The site on this Hpt domain-containing protein from Planctomycetia poses a mixed chemical problem. Its largely helical surface sets leucine, isoleucine and phenylalanine beside arginine, lysine and acidic side chains, so a binder meets both hydrocarbon and charges that are costly to strip of water.

Target sequence: MNLQTQDQMADVLDVEDLLARCLGNVEFAQRILAKFEQRCDEDLEELEKAVFGSDSDSVARLAHRLKGASANASASRLQKHASEIERAARNRSLDGVPASLESLKEEWKRFRQAVSLFGPATERSEQSA

Starting minibinder, 64 residues: MSKLEKEKKDLKELYVEFIEVGKSFLKKSGGSEEDIKKLKNFEKFAADFLAYFQEAIERAKKKQ

This is the structural model for those sequences.
Amino acid sequence: MNLQTQDQMADVLDVEDLLARCLGNVEFAQRILAKFEQRCDEDLEELEKAVFGSDSDSVARLAHRLKGASANASASRLQKHASEIERAARNRSLDGVPASLESLKEEWKRFRQAVSLFGPATERSEQSA
Amino acid sequence: MSKLEKEKKDLKELYVEFIEVGKSFLKKSGGSEEDIKKLKNFEKFAADFLAYFQEAIERAKKKQ
């Protein structure tokens, strides 16, 4: 693997950055990601509804939330997609936002796959106790 | 349990866990500048991450 390939995977989920944010605590980092996944699923549903309703103010607010949350989760590709949607909504230029929303949803799938590779399903671990 | 009560429970559990992780780090730290910087970054991360969930509680209240 060359350095450019590693940078591209780190842009999906930067595990080293996330672990540093979590003081090296792997189990805590996994719980942080699980909590982020659950919340972000709901925020994406609301964002999609706002886009279909052409509600520029709601699109901007929801995209801003996702941008900040993505930065906290060390997910710079998600952050970039959310930022593009926020900018378009602030400019009231929603013509390209449905396509940008699809790109965000595709990146969300990549992010969730990266999360599954990093850690186990926390809900099943709780049931085993 | 209502959705609002679940959101509040989740936030409380996260807050407690942030505190426990920070205390565990401090217990192991020798007080280096690097460790102090890591803890400062952790405190900012905690504040930002918890605020994201606090905003979800505020939105759940408005949907009543």

The binder lays two helices across the site. Structures and binding effects alike come from computation, and none is an experimental observation. Each mutant is compared with the working design, the best so far, which is initially the starting sequence.

## Mutant 1

K3P, D10K and L14N are expected to give a weaker binder. Salt bridges to target Glu42 and Lys35 disappear, and the new Lys10 approaches the like charge of target Arg39. Asn14 hydrogen-bonds to target Lys35, apparently too little compensation.

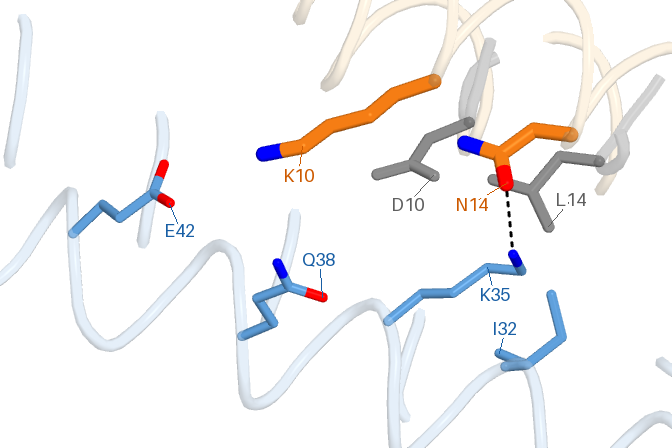
L14N and D10K near target Lys35 and Gln38, with old side chains gray, new ones orange and target residues blue. Dashes in these pictures mark polar contacts in a single prediction; the text counts only contacts that most of the models share.

## Mutant 2

With D10W and A56K, a much weaker binder is expected. Trp10 lies against target Lys35 without pairing with its charge. Lys56 bridges to target Glu42 and Asp43 but sits near Arg39 and Arg65, where repulsion may outweigh the gain.

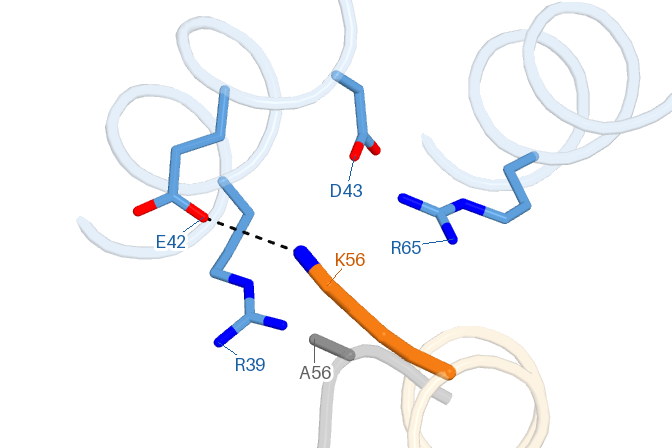
A56K among target Arg39, Glu42, Asp43 and Arg65.

## Mutant 3

F49V and E55L leave expected binding essentially unchanged and are not adopted. Val49 exchanges target Ile32 for Asn72 while keeping Phe36, and Leu55 touches target Arg65 without a salt bridge. Both positions seem tolerant.

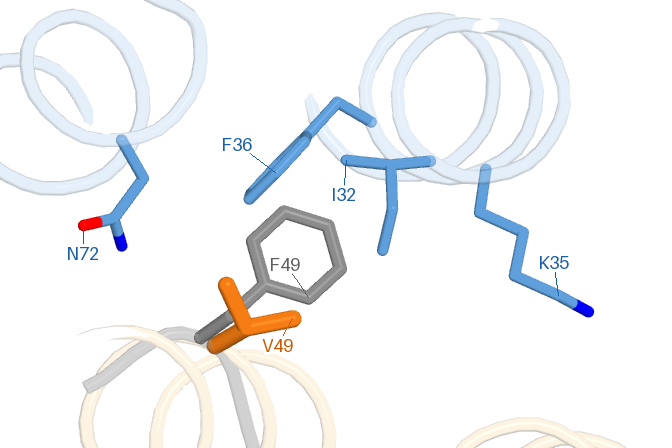
F49V beside target Ile32, Phe36 and Asn72.

## Mutant 4

The K3H, E17Q, F42M mutant is expected to be a weaker binder. Salt bridges from positions 3 and 17 go, although Gln17 hydrogen-bonds to target Arg31. Met42 gains target Arg21 but leaves Cys22 and Phe28. Lost charge pairing or lost nonpolar cover could be responsible.

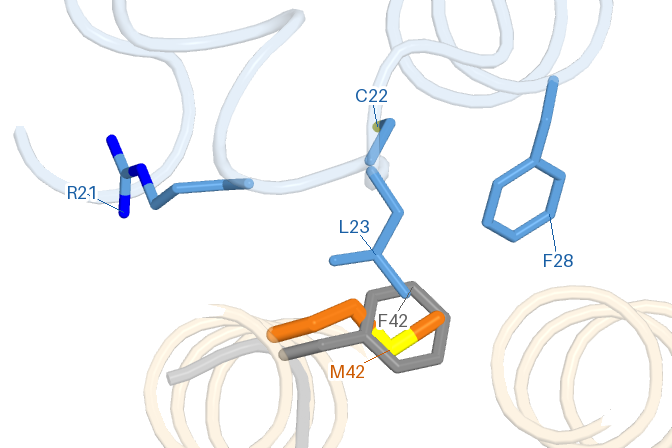
F42M beside target Arg21, Cys22, Leu23 and Phe28.

## Mutant 5

E17D, E55Q and K63E yield a binder of similar expected strength, so the working design stands. Asp17 retains the salt bridge to target Arg31, and Gln55 hydrogen-bonds to target Arg65. Glu63 faces target Glu46 with like charge, at no evident net cost.

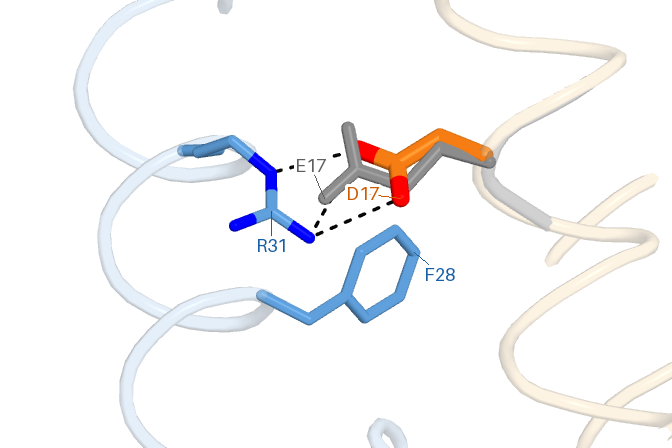
E17D beside target Phe28 and Arg31.

## Mutant 6

D10N with F45D is expected to make a far weaker binder. The mutant cannot be placed reliably, so its contacts are unknown. Binder Phe45 normally covers target Arg21, Cys22, Ile32 and Asn72, and burying a carboxylate there would probably be costly.

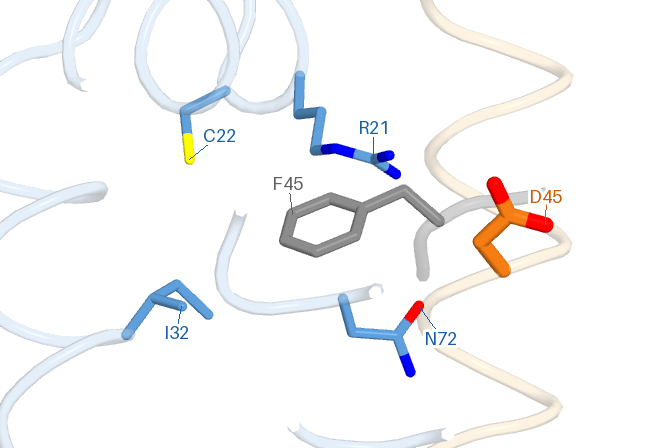
F45D, overlaid on the earlier pose, near target Arg21, Cys22, Ile32 and Asn72.

## Mutant 7

A weaker binder is expected from F18L and R59D. The smaller Leu18 keeps target Phe28 but loses Ile32. Asp59 abandons target Asp43 and Glu46 for Arg61 and Arg65, and the new pairs seemingly fail to cover the combined losses.

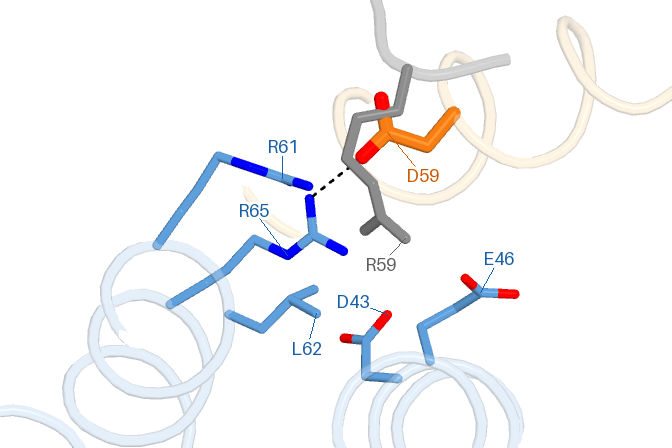
R59D among target Asp43, Glu46, Arg61 and Arg65.

## Mutant 8

Carrying E17W and A56D, the design is expected to be a weaker binder. Trp17 still rests on target Phe28 and Arg31 but cannot form a salt bridge. Asp56 pairs with target Arg39 and Arg65, yet binder Lys3 and Phe49 each lose a contact, which may offset this.

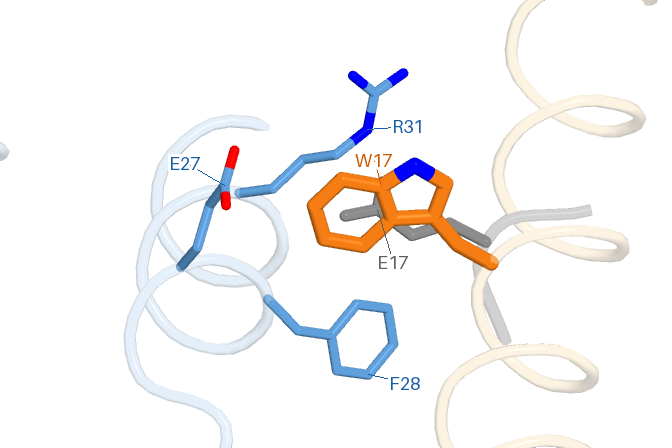
E17W beside target Glu27, Phe28 and Arg31.

## Mutant 9

For E7Y and F42D, the expectation is a much weaker binder, with no dependable bound arrangement. Tyr7 cannot reproduce the salt bridge to target Arg39, and Asp42 replaces a ring that covers target Cys22, Leu23 and Phe28, a patch probably ill suited to charge.

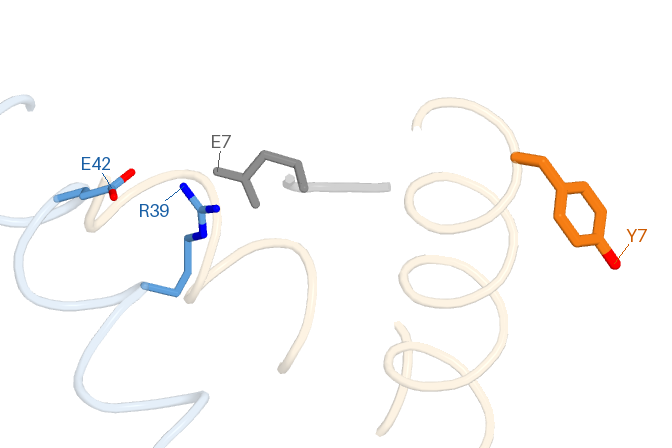
E7Y, overlaid on the earlier pose, near target Arg39 and Glu42.

## Mutant 10

F25Y, F45M and F53L are expected to give a comparable binder and are not retained. Tyr25 still meets target Leu23, Met45 keeps target Arg21, Cys22 and Ile32, and Leu53 lies along target Lys35 and Arg39. Nonpolar bulk may therefore matter more than aromaticity at positions 45 and 53.

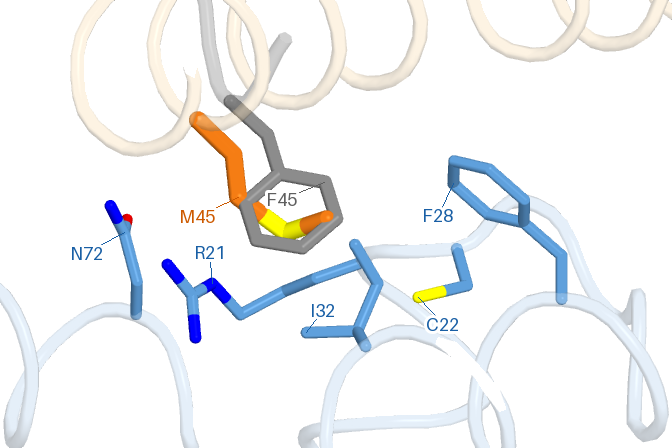
F45M beside target Arg21, Cys22 and Ile32.

## Mutant 11

The E17D, E55D mutant is expected to be a stronger binder and becomes the working design. Both shortened acids keep their salt bridges, to target Arg31 and Arg65 respectively, and binder Glu13 gains one to target Lys35. Shorter side chains may sacrifice less freedom on pairing, but E17D also occurs in the neutral mutant 5, so neither substitution can be credited alone.

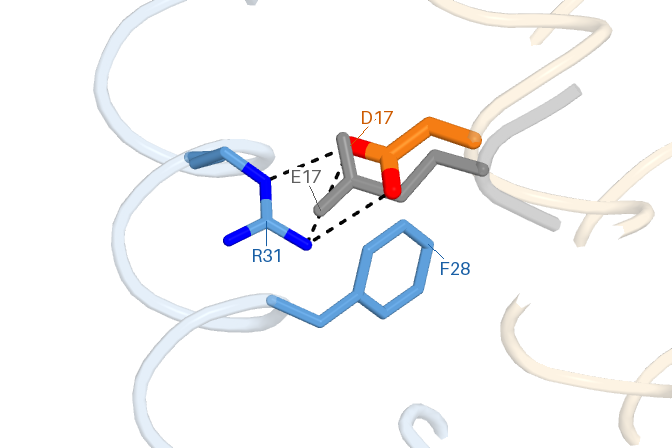
E17D with target Phe28 and Arg31.

## Mutant 12

E7Q, F49L and F53A together are expected to produce a weaker binder. Leu49 preserves contact with target Ile32 and Phe36, whereas Gln7 loses the salt bridge to target Arg39. Ala53 scarcely reaches that arginine and leaves target Lys35, plausibly uncovering their hydrocarbon stems.

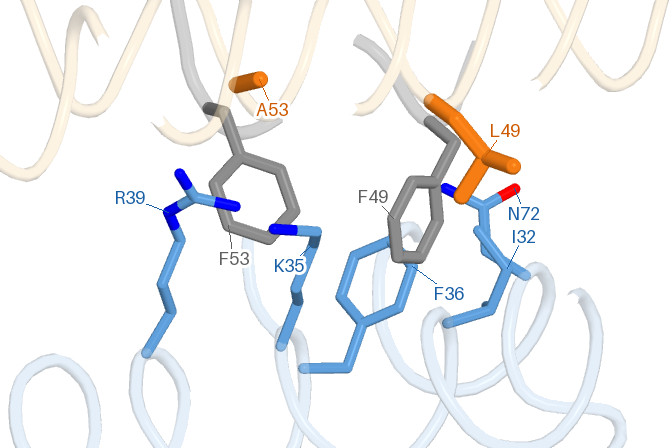
F49L and F53A near target Ile32, Lys35, Phe36 and Arg39.

## Mutant 13

With E7H, F49M and I57L, a stronger binder is expected, and all three enter the working design. Whereas Glu7 pairs with target Arg39 at the price of approaching acidic Glu42, His7 hydrogen-bonds to both. Met49 touches target Ile32 and Asn72, binder Lys6 gains a hydrogen bond to target Gln38, and Leu57 makes no persistent contact. Relieved repulsion is a plausible, though unisolated, cause.

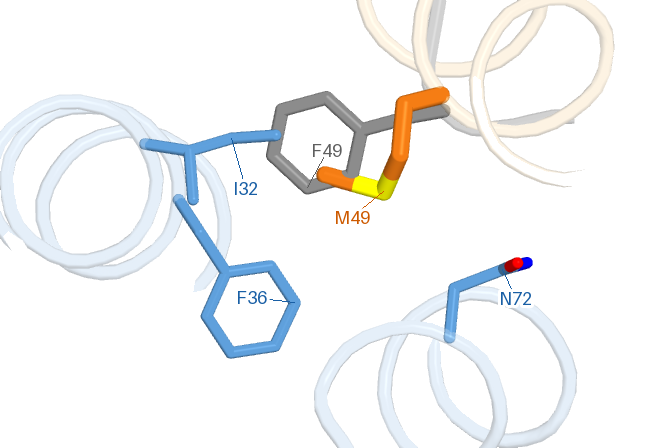
F49M beside target Ile32, Phe36 and Asn72.

## Mutant 14

H7A, L14M and Y52M are expected to yield a weaker binder. Ala7 forfeits both hydrogen bonds, and Met14 shifts from target Ile32 to Lys35. Met52 keeps only target Ala69, losing the tyrosine's packing against Arg39 and Arg65 and its hydrogen bond to Asp43. The charged region is probably less well satisfied.

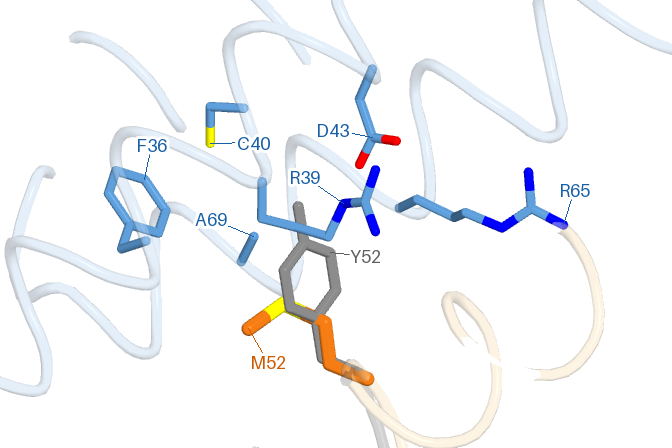
Y52M among target Arg39, Asp43, Arg65 and Ala69.

## Mutant 15

A far weaker binder is expected after L14I, V21I and Y52G. Both isoleucines retain their predecessors' partners, while Gly52 only grazes target Arg39. Removing the ring is the likeliest cause, and glycine may also loosen the helix.

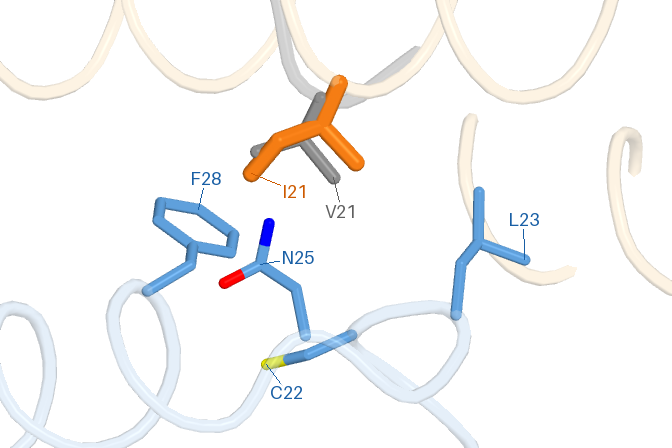
V21I beside target Leu23, Asn25 and Phe28.

## Mutant 16

Combining K38G, D48N and F53Y is expected to make a weaker binder. Positions 38 and 48 remain marginal contacts. Tyr53 adds hydrogen bonds to the backbone of target Lys35 and Phe36, but binder His7 loses its bond to target Glu42. The contacts offer no clear explanation; the helical glycine may contribute.

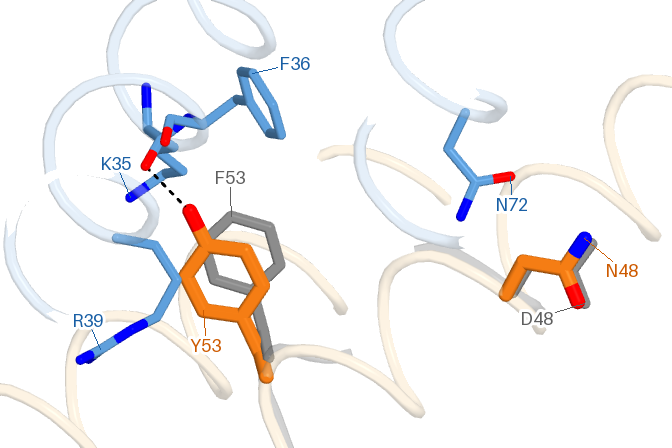
F53Y and D48N near target Lys35, Phe36, Arg39 and Asn72.

## Mutant 17

The D48L, Y52K, R59G mutant is expected to be a much weaker binder. Leu48 stays peripheral, Lys52 touches only target Gly68, and Gly59 surrenders the salt bridges to target Asp43 and Glu46. The second helix thus appears to lose much of its hold on the charged region.

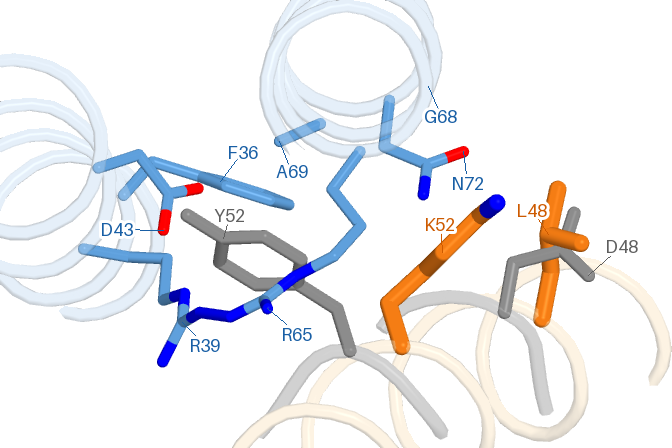
Y52K and D48L near target Arg39, Asp43, Arg65, Gly68 and Asn72.

## Mutant 18

From V21I, D48N and R59Y, a weaker binder is expected. Ile21 here keeps target Phe28 but loses Leu23 and Asn25, and Asn48 hardly engages. Tyr59 replaces two salt bridges with packing and a hydrogen bond to target Glu46, probably a poor exchange.

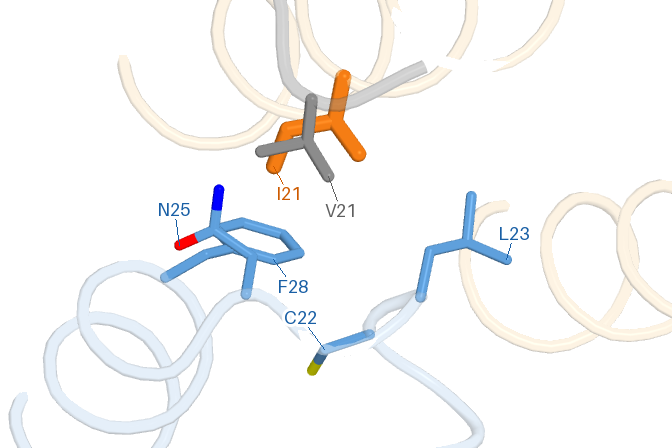
V21I with target Cys22, Leu23, Asn25 and Phe28.

## What the predictions favor

The best design is mutant 13, which carries E7H, E17D, F49M, E55D and I57L. It is expected to be a stronger binder than the starting design, and its interface is modelled with confidence.

Final sequence: MSKLEKHKKDLKELYVDFIEVGKSFLKKSGGSEEDIKKLKNFEKFAADMLAYFQDALERAKKKQ

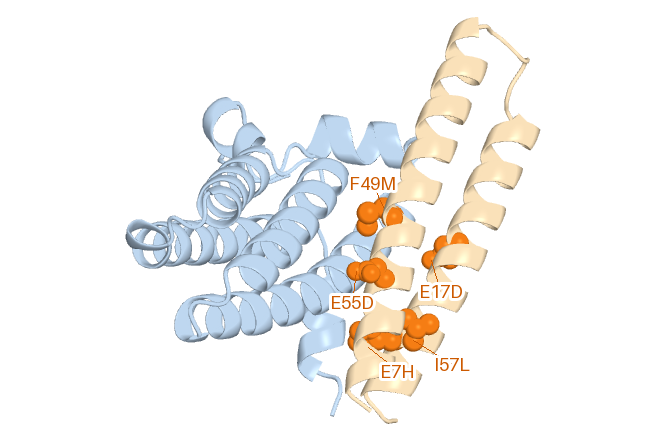
The final complex, with the target pale blue, the binder pale orange and the substituted side chains as orange spheres.

Because the substitutions come in groups, individual preferences are inferences. The predictions favor nonpolar side chains at binder positions 14, 18, 21, 42, 45 and 49, covering the patch around target Leu23, Phe28 and Ile32, with methionine acceptable at 45 and 49. In the charged region they favor a bulky hydrophobe at 53 and tyrosine at 52, whose ring meets two target arginines while its hydroxyl can bond to target Asp43.

Around this core, they favor short acids at 17 and 55 facing target Arg31 and Arg65, arginine at 59 facing target Asp43 and Glu46, and histidine at 7 linking target Arg39 and Glu42. They argue against acids at 42 or 45, lysines at 10 or 56 near the target's arginines, and replacing binder Tyr52 or Arg59.